# Designing a minibinder for an aspartyl protease

The target is an aspartyl protease from unclassified Acidobacteriota, possibly a single domain of it.

Target sequence: MKAGVPAMGMFEVKVKLASLTAPGRTEEVSLLVDTGATLSWIPREVLQKLGVTALSRLPFSLADGRRLERDVTAVLVTFDGRKAPVEVAFGEPGEEAVLGATALEGLGFMVEPVAKKLIPRDLLAL

Starting binder: SRREEMLEAGLDLVEIIVDPKVSRAEKRAAIAELTALLEANKDDPELASRYRQMLHIMKKIFRAQ

Predicted complex (target, then binder):
């Protein structure tokens, strides 16, 4: 099990988010890289500025064992020249804004924990 | 590169799903096309992984329309 693996230090990355239906509408946001989160969590005010609407609601289990439901949507994420559609949860005020595991997979990045940055997973294939 | 070209092809198919001017039949065809691309490229695990994520998103958007 991966619980209790302190291999990565805390760090943030700045990404560009865009509406999939109106990709000229963009917002930059700093997100904490958190491979323990399945989905990325984006402040709802940022998603509202993009004009995106919820696609569905999903149940989540928080780190303290509580359960809640959140609206989720899809946005276009751009980072370091790569872009991908990514499912994201609407984050409420006071909740951590995070870049989750599925965003890293969708963009094709992995965490380099010593340098505290994202690196392409297919670097040698370039 | 080939992988970059294939990833762009996948993104073009995602763009079809979100286009309000495209019929539902054409959107279903786009999902089928990415499914076929995924099957044809299972020997490239990184490309297949990225295609699975795109396909998941396409299907979620399609069902919500």
């Amino acid at each position: 099990m991966k619980a209790g693996v302190p291999a990565m230090g805390m760090f943030e990355v700045k990404v560009k988010l865009a509406s999939l239906t109106a990709p000229g509408r963009t917002e930059e946001v700093s997100l904490l890289v958190d491979t323990g989160a399945t989905l990325s969590w984006i402040p709802r005010e940022v998603l509202q500025k993009l004009g995106v609407t919820a696609l569905s609601r999903l149940p989540f289990s928080l780190a303290d064992g509580r359960r809640l439901e959140r609206d989720v949507t899809a946005v276009l994420v751009t980072f370091d020249g790569r872009k991908a559609p990514v499912e994201v949860a609407f984050g409420e005020p006071g909740e951590e804004a995070v870049l989750g595991a599925t965003a890293l997979e969708g963009l094709g990045f992995m965490v380099e924990p010593v340098a505290k940055k994202l690196i392409p997973r297919d670097l040698l294939a370039l | 590169s080939r992988r970059e070209e294939m990833l762009e092809a996948g993104l073009d198919l995602v763009e079809i799903i979100v286009d309000p001017k495209v019929s539902r039949a054409e959107k279903r065809a786009a999902i089928a096309e990415l499914t076929a691309l995924l099957e044809a490229n299972k020997d490239d695990p990184e490309l297949a992984s990225r295609y699975r994520q795109m396909l998941h998103i396409m299907k979620k958007i399609f069902r919500a329309q």

All structures and outcomes here are computed, and none has been confirmed by experiment.

## I61->V

Against the target, the I61->V candidate is predicted to perform on par with the starting design, which remains the current lead. Both side chains only graze target L20, L55 and A74, so losing one methyl group appears to cost little.

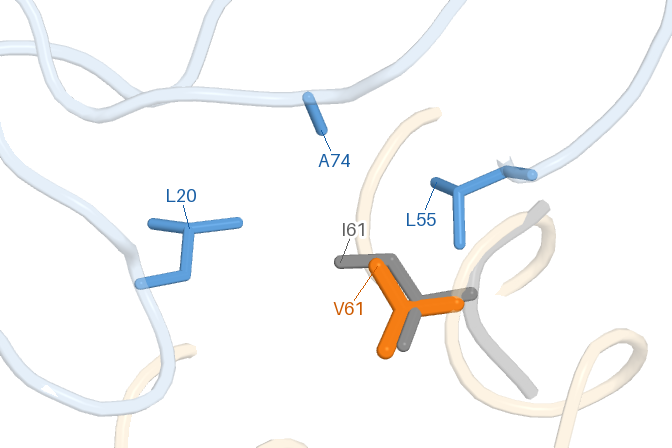
I61->V beside target L20, L55 and A74, with the old side chain gray, the new one orange and target residues blue. Here and below, any dashes link polar atoms that lie close in one sampled model; only those that persist from model to model count as bonds in the text.

## S49->H, R50->L, M54->I and I61->W

With these mutations, the target is predicted to find the binder a far looser partner. Binder H49 loses serine's hydrogen bond to target E105, and L50 cannot reproduce arginine's bonds to the backbone of target G106 and L107. Those losses may outweigh the contacts binder W61 gains with target L20, T21 and L55.

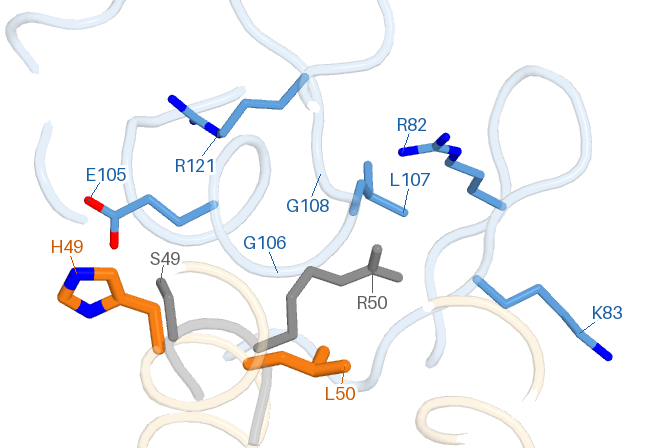
R50->L and S49->H near target R82 and E105 through G108.

## M54->F

Due to M54->F, the modelled interaction is reinforced, and this candidate becomes the current lead. On the binder's third helix, methionine touches target P85, whereas phenylalanine covers both A84 and P85. A broad, rigid ring plausibly suits this nonpolar stretch of strand. Binder M58 now meets P85 too.

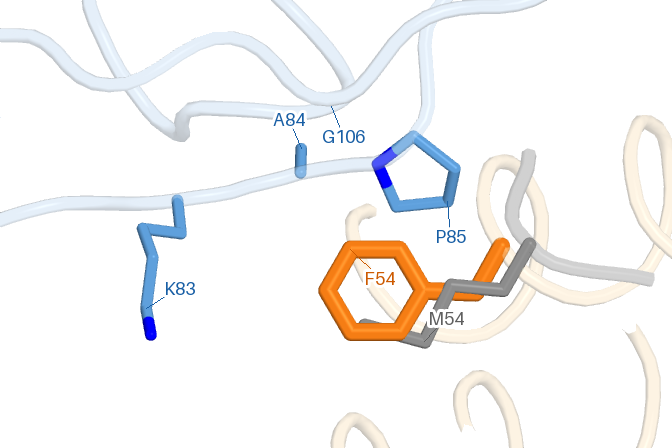
M54->F beside target K83, A84, P85 and G106.

## E46->Y and R50->K

Together, E46->Y and R50->K probably impair binding severely. Binder Y46 gives up salt bridges to target R82 and R121. Binder R50 bonds to the backbone of target K83, G106 and L107, but lysine reaches only G106. Positive charge alone may be a poor substitute for arginine's several hydrogen-bond donors, although the two mutations cannot be separated.

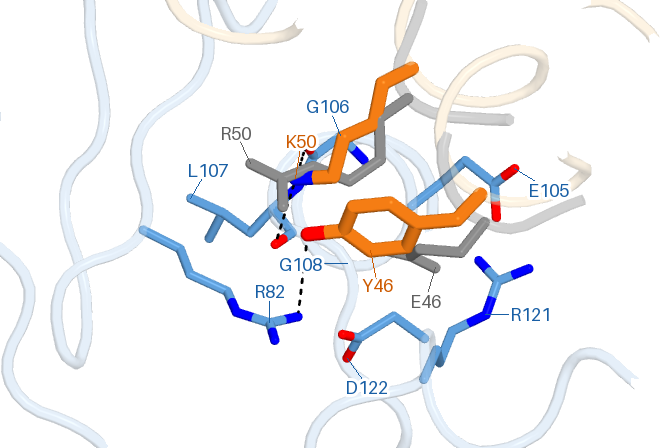
R50->K and E46->Y near target R82, G106, L107, R121 and D122.

## R3->F and Q53->H

This candidate is predicted to outperform the current lead and takes its place. In the binder's first helix, F3 rests against target D122, where arginine formed a salt bridge. Binder H53 exchanges glutamine's hydrogen bond to target E105 for one to the P85 backbone, while still touching G106. Bridging the target's strand and helix may help, but either mutation could supply the gain.

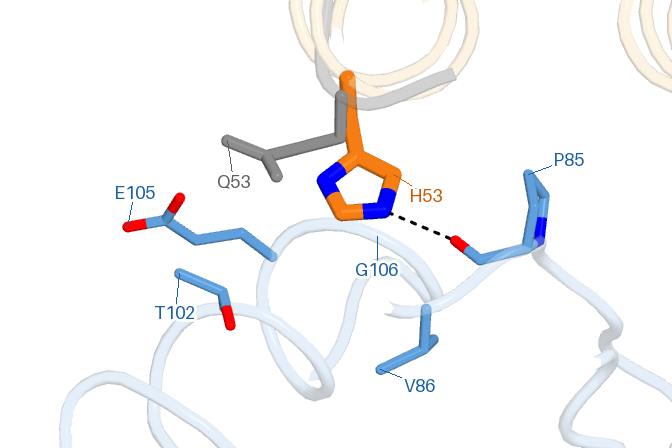
Q53->H among target P85, V86, T102, E105 and G106.

## L11->F, V14->Y, R50->N and I57->M

If these mutations are introduced, the target is expected to find a much looser partner. The candidate cannot be placed reliably, so its contacts are unknown. The replaced residues touch target K83, P85 and G106 through G108, so much of the interface changes at once.

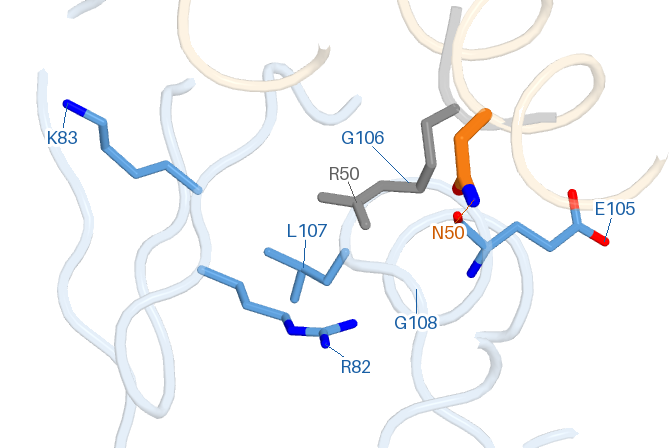
R50->N, with the candidate laid onto the current lead's pose, near target R82 and G106 through G108.

## S49->R

Due to S49->R, the predicted interaction is undermined. Binder S49 has no lasting contact in the current lead. Arginine reaches target E105 but also approaches the positive R121, and repulsion may outweigh the added contact in this setting.

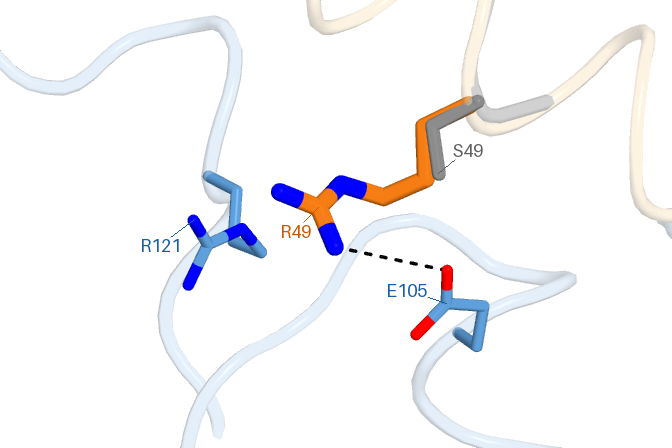
S49->R near target E105 and R121.

## I61->A

I61->A probably impairs binding greatly. Binder I61 now rests on target A74, whereas alanine merely brushes L55, and binder F3 loses target D122. Since valine was tolerated earlier, this position seems to need some branched, nonpolar bulk.

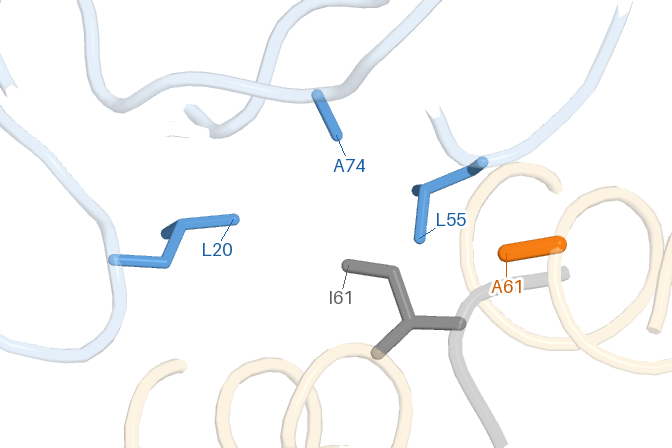
I61->A beside target L20, L55 and A74.

## L11->E and R50->F

Against the target, this candidate is predicted to perform far worse than the current lead. Binder E11 still touches target K83, but F50, lacking side-chain donors, loses arginine's hold on G106 through G108. The binder shifts position, suggesting that R50 helps anchor it, though E11 may contribute.

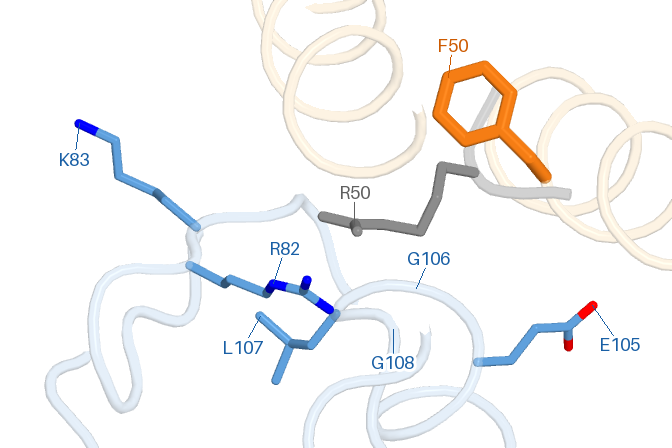
R50->F near target R82, K83 and G106 through G108.

## M58->E

If M58->E is engineered into this binder, the target is predicted to find it a far looser partner. Methionine lies against target P85, while glutamate makes no lasting contact. A charged group, costly to strip of water, probably fits poorly beside this nonpolar patch.

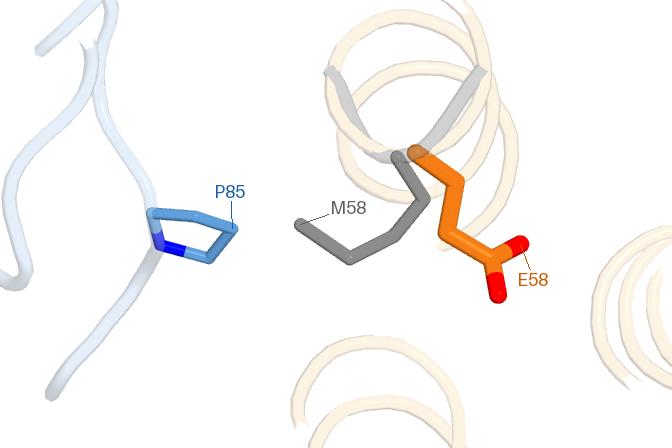
M58->E beside target P85.

## E46->Q

With E46->Q, the modelled interaction is essentially undisturbed, and the current lead stays. Binder Q46 loses the salt bridge to target R121 but still lies against R121 and D122. Reach seems to matter more here than charge.

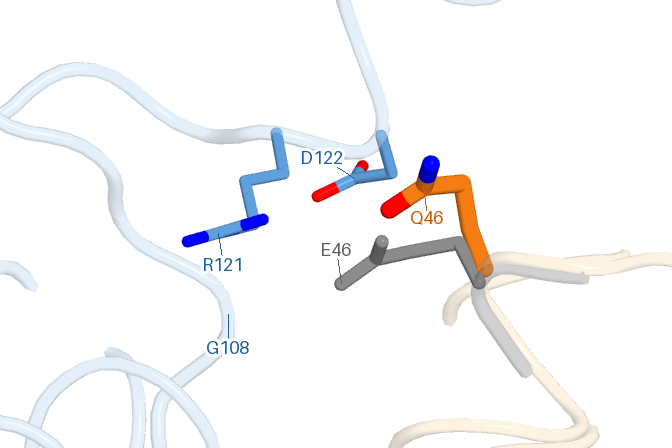
E46->Q near target G108, R121 and D122.

## V14->I and E46->D

This pair probably impairs binding. Binder I14 touches target P85 as valine does. The shorter D46 loses target R121 and puts negative charge near D122, a plausible cause, although binder M58 also loses target P85.

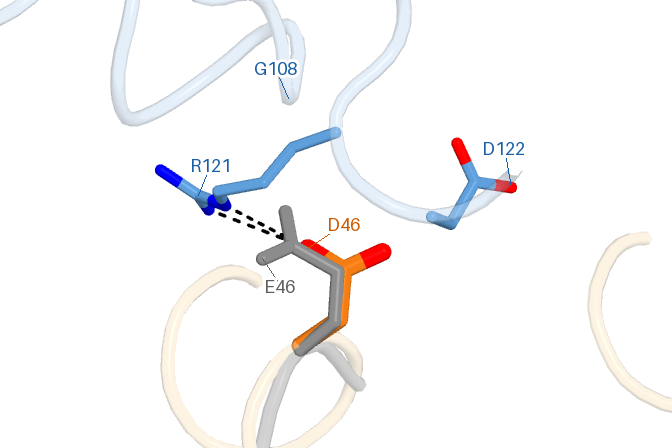
E46->D near target G108, R121 and D122.

## L11->F and K60->R

This candidate is predicted to perform worse than the current lead. Binder F11 extends leucine's contact with target K83 to L76, A84 and P85. Binder R60 keeps the salt bridge to target E87 and adds a hydrogen bond to S56. These gains do not explain the decline, but binder M58 and P20 lose target P85 and T21, respectively.

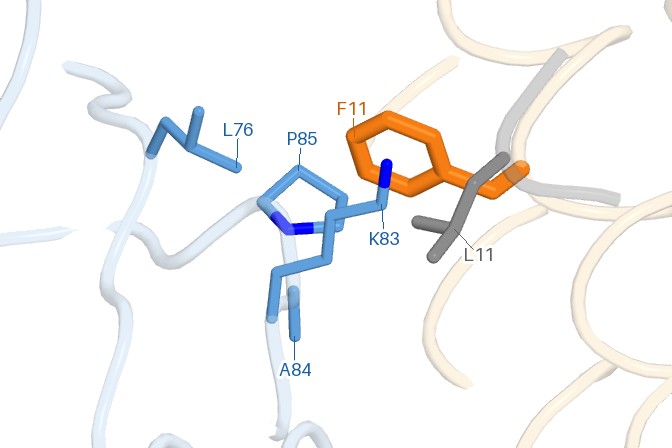
L11->F against target L76, K83, A84 and P85.

## V18->A, S49->R, I57->V and I61->V

With these mutations, the target is expected to find a tighter partner, and the candidate becomes the current lead. Binder A18 and V57 keep their contacts with target L20 and P85, V61 only grazes A74 and its neighbors, and R49 again sits by E105 and R121. Binder H53 and A64 gain target T102 and L55.

Three smaller side chains may let the helices settle better. No mutation can be credited individually, and S49->R was unfavorable alone, so context evidently matters.

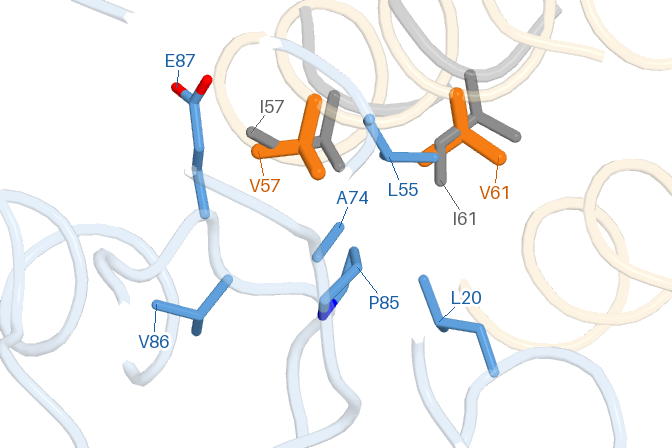
I57->V and I61->V near target L20, L55, A74, P85 and E87.

## H53->Q

Due to H53->Q, the predicted interaction is strongly undermined. Glutamine bonds to the backbone of target T102 but loses histidine's bond to the P85 backbone and its contact with G106. This isolated reversal supports the idea that histidine helps by spanning strand and helix.

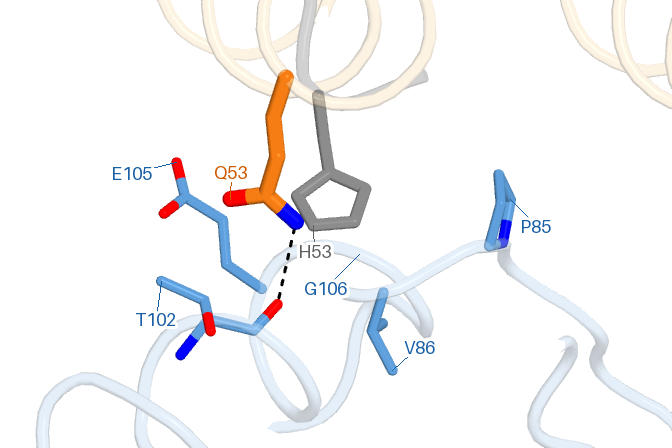
H53->Q among target P85, T102, E105 and G106.

## A18->T, E33->D, H53->K and V57->I

These mutations probably impair binding severely. Binder K53 loses the bond to target P85 and only skims T102, and the binder shifts. Binder T18 keeps target L20, I57 adds V86 and E87, and position 33 has no lasting contact either way. Losing histidine is a likely contributor, given the previous candidate.

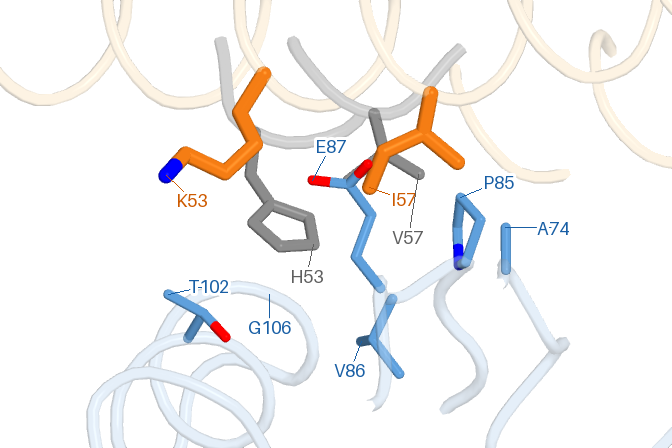
V57->I and H53->K near target P85, V86, E87, T102 and G106.

## E46->N, V57->N, K60->S and A64->V

Against the target, this candidate is predicted to perform far worse than the current lead, and no dependable complex emerges. The original residues touch target R121, D122, P85, E87 and L55. Placing polar asparagine by P85 and removing the salt bridge to E87 could both hurt, but the cause is unresolved.

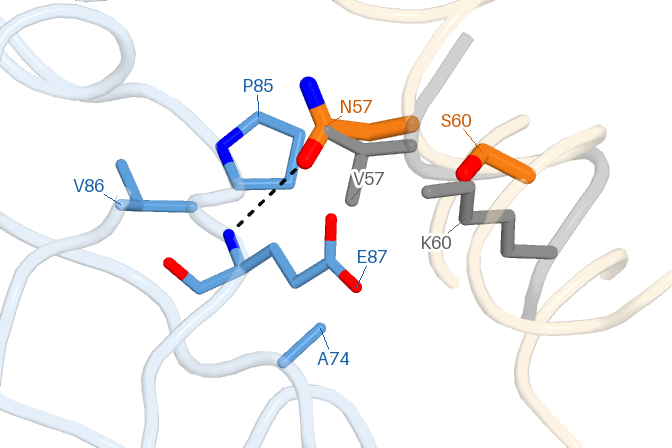
V57->N and K60->S near target A74, P85, V86 and E87.

## What the target wants from a binder

The best design carries R3->F, V18->A, S49->R, Q53->H, M54->F, I57->V and I61->V. It is predicted to bind far better than the starting design, with a confidently modelled interface.

Final binder: SRFEEMLEAGLDLVEIIADPKVSRAEKRAAIAELTALLEANKDDPELARRYRHFLHVMKKVFRAQ

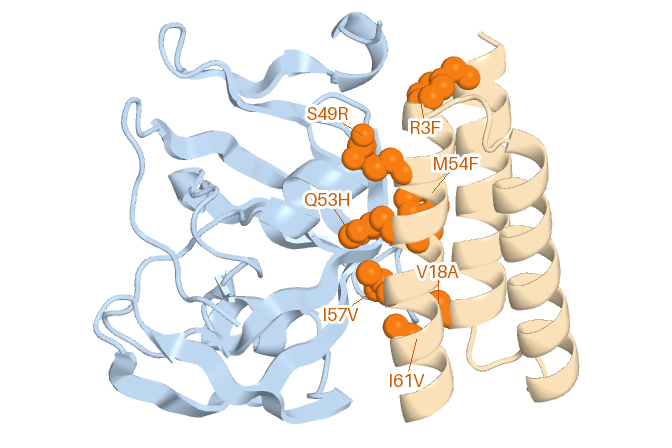
The final complex, with the target pale blue, the binder pale orange and side chains that differ from the start as orange spheres.

The predictions favor nonpolar cover around target A84 and P85, supplied by binder F54 with V14, V57 and M58. They also favor hydrogen bonds to the target backbone, from binder H53 to P85 and from R50 to G106 and L107. Every candidate replacing R50 fares much worse, though each carries other mutations too.

At the edges, the modelled preference is for glutamate or glutamine at binder position 46, reaching target R121, and isoleucine or valine at 61. Binder K60 pairs with target E87 in every lead, although its contribution is never isolated.

The predictions discourage glutamate at binder position 58, alanine at 61 and replacing H53. Extra contacts alone are no guarantee, as the candidates carrying F11 or W61 show, and R49 is favored only alongside the three smaller side chains.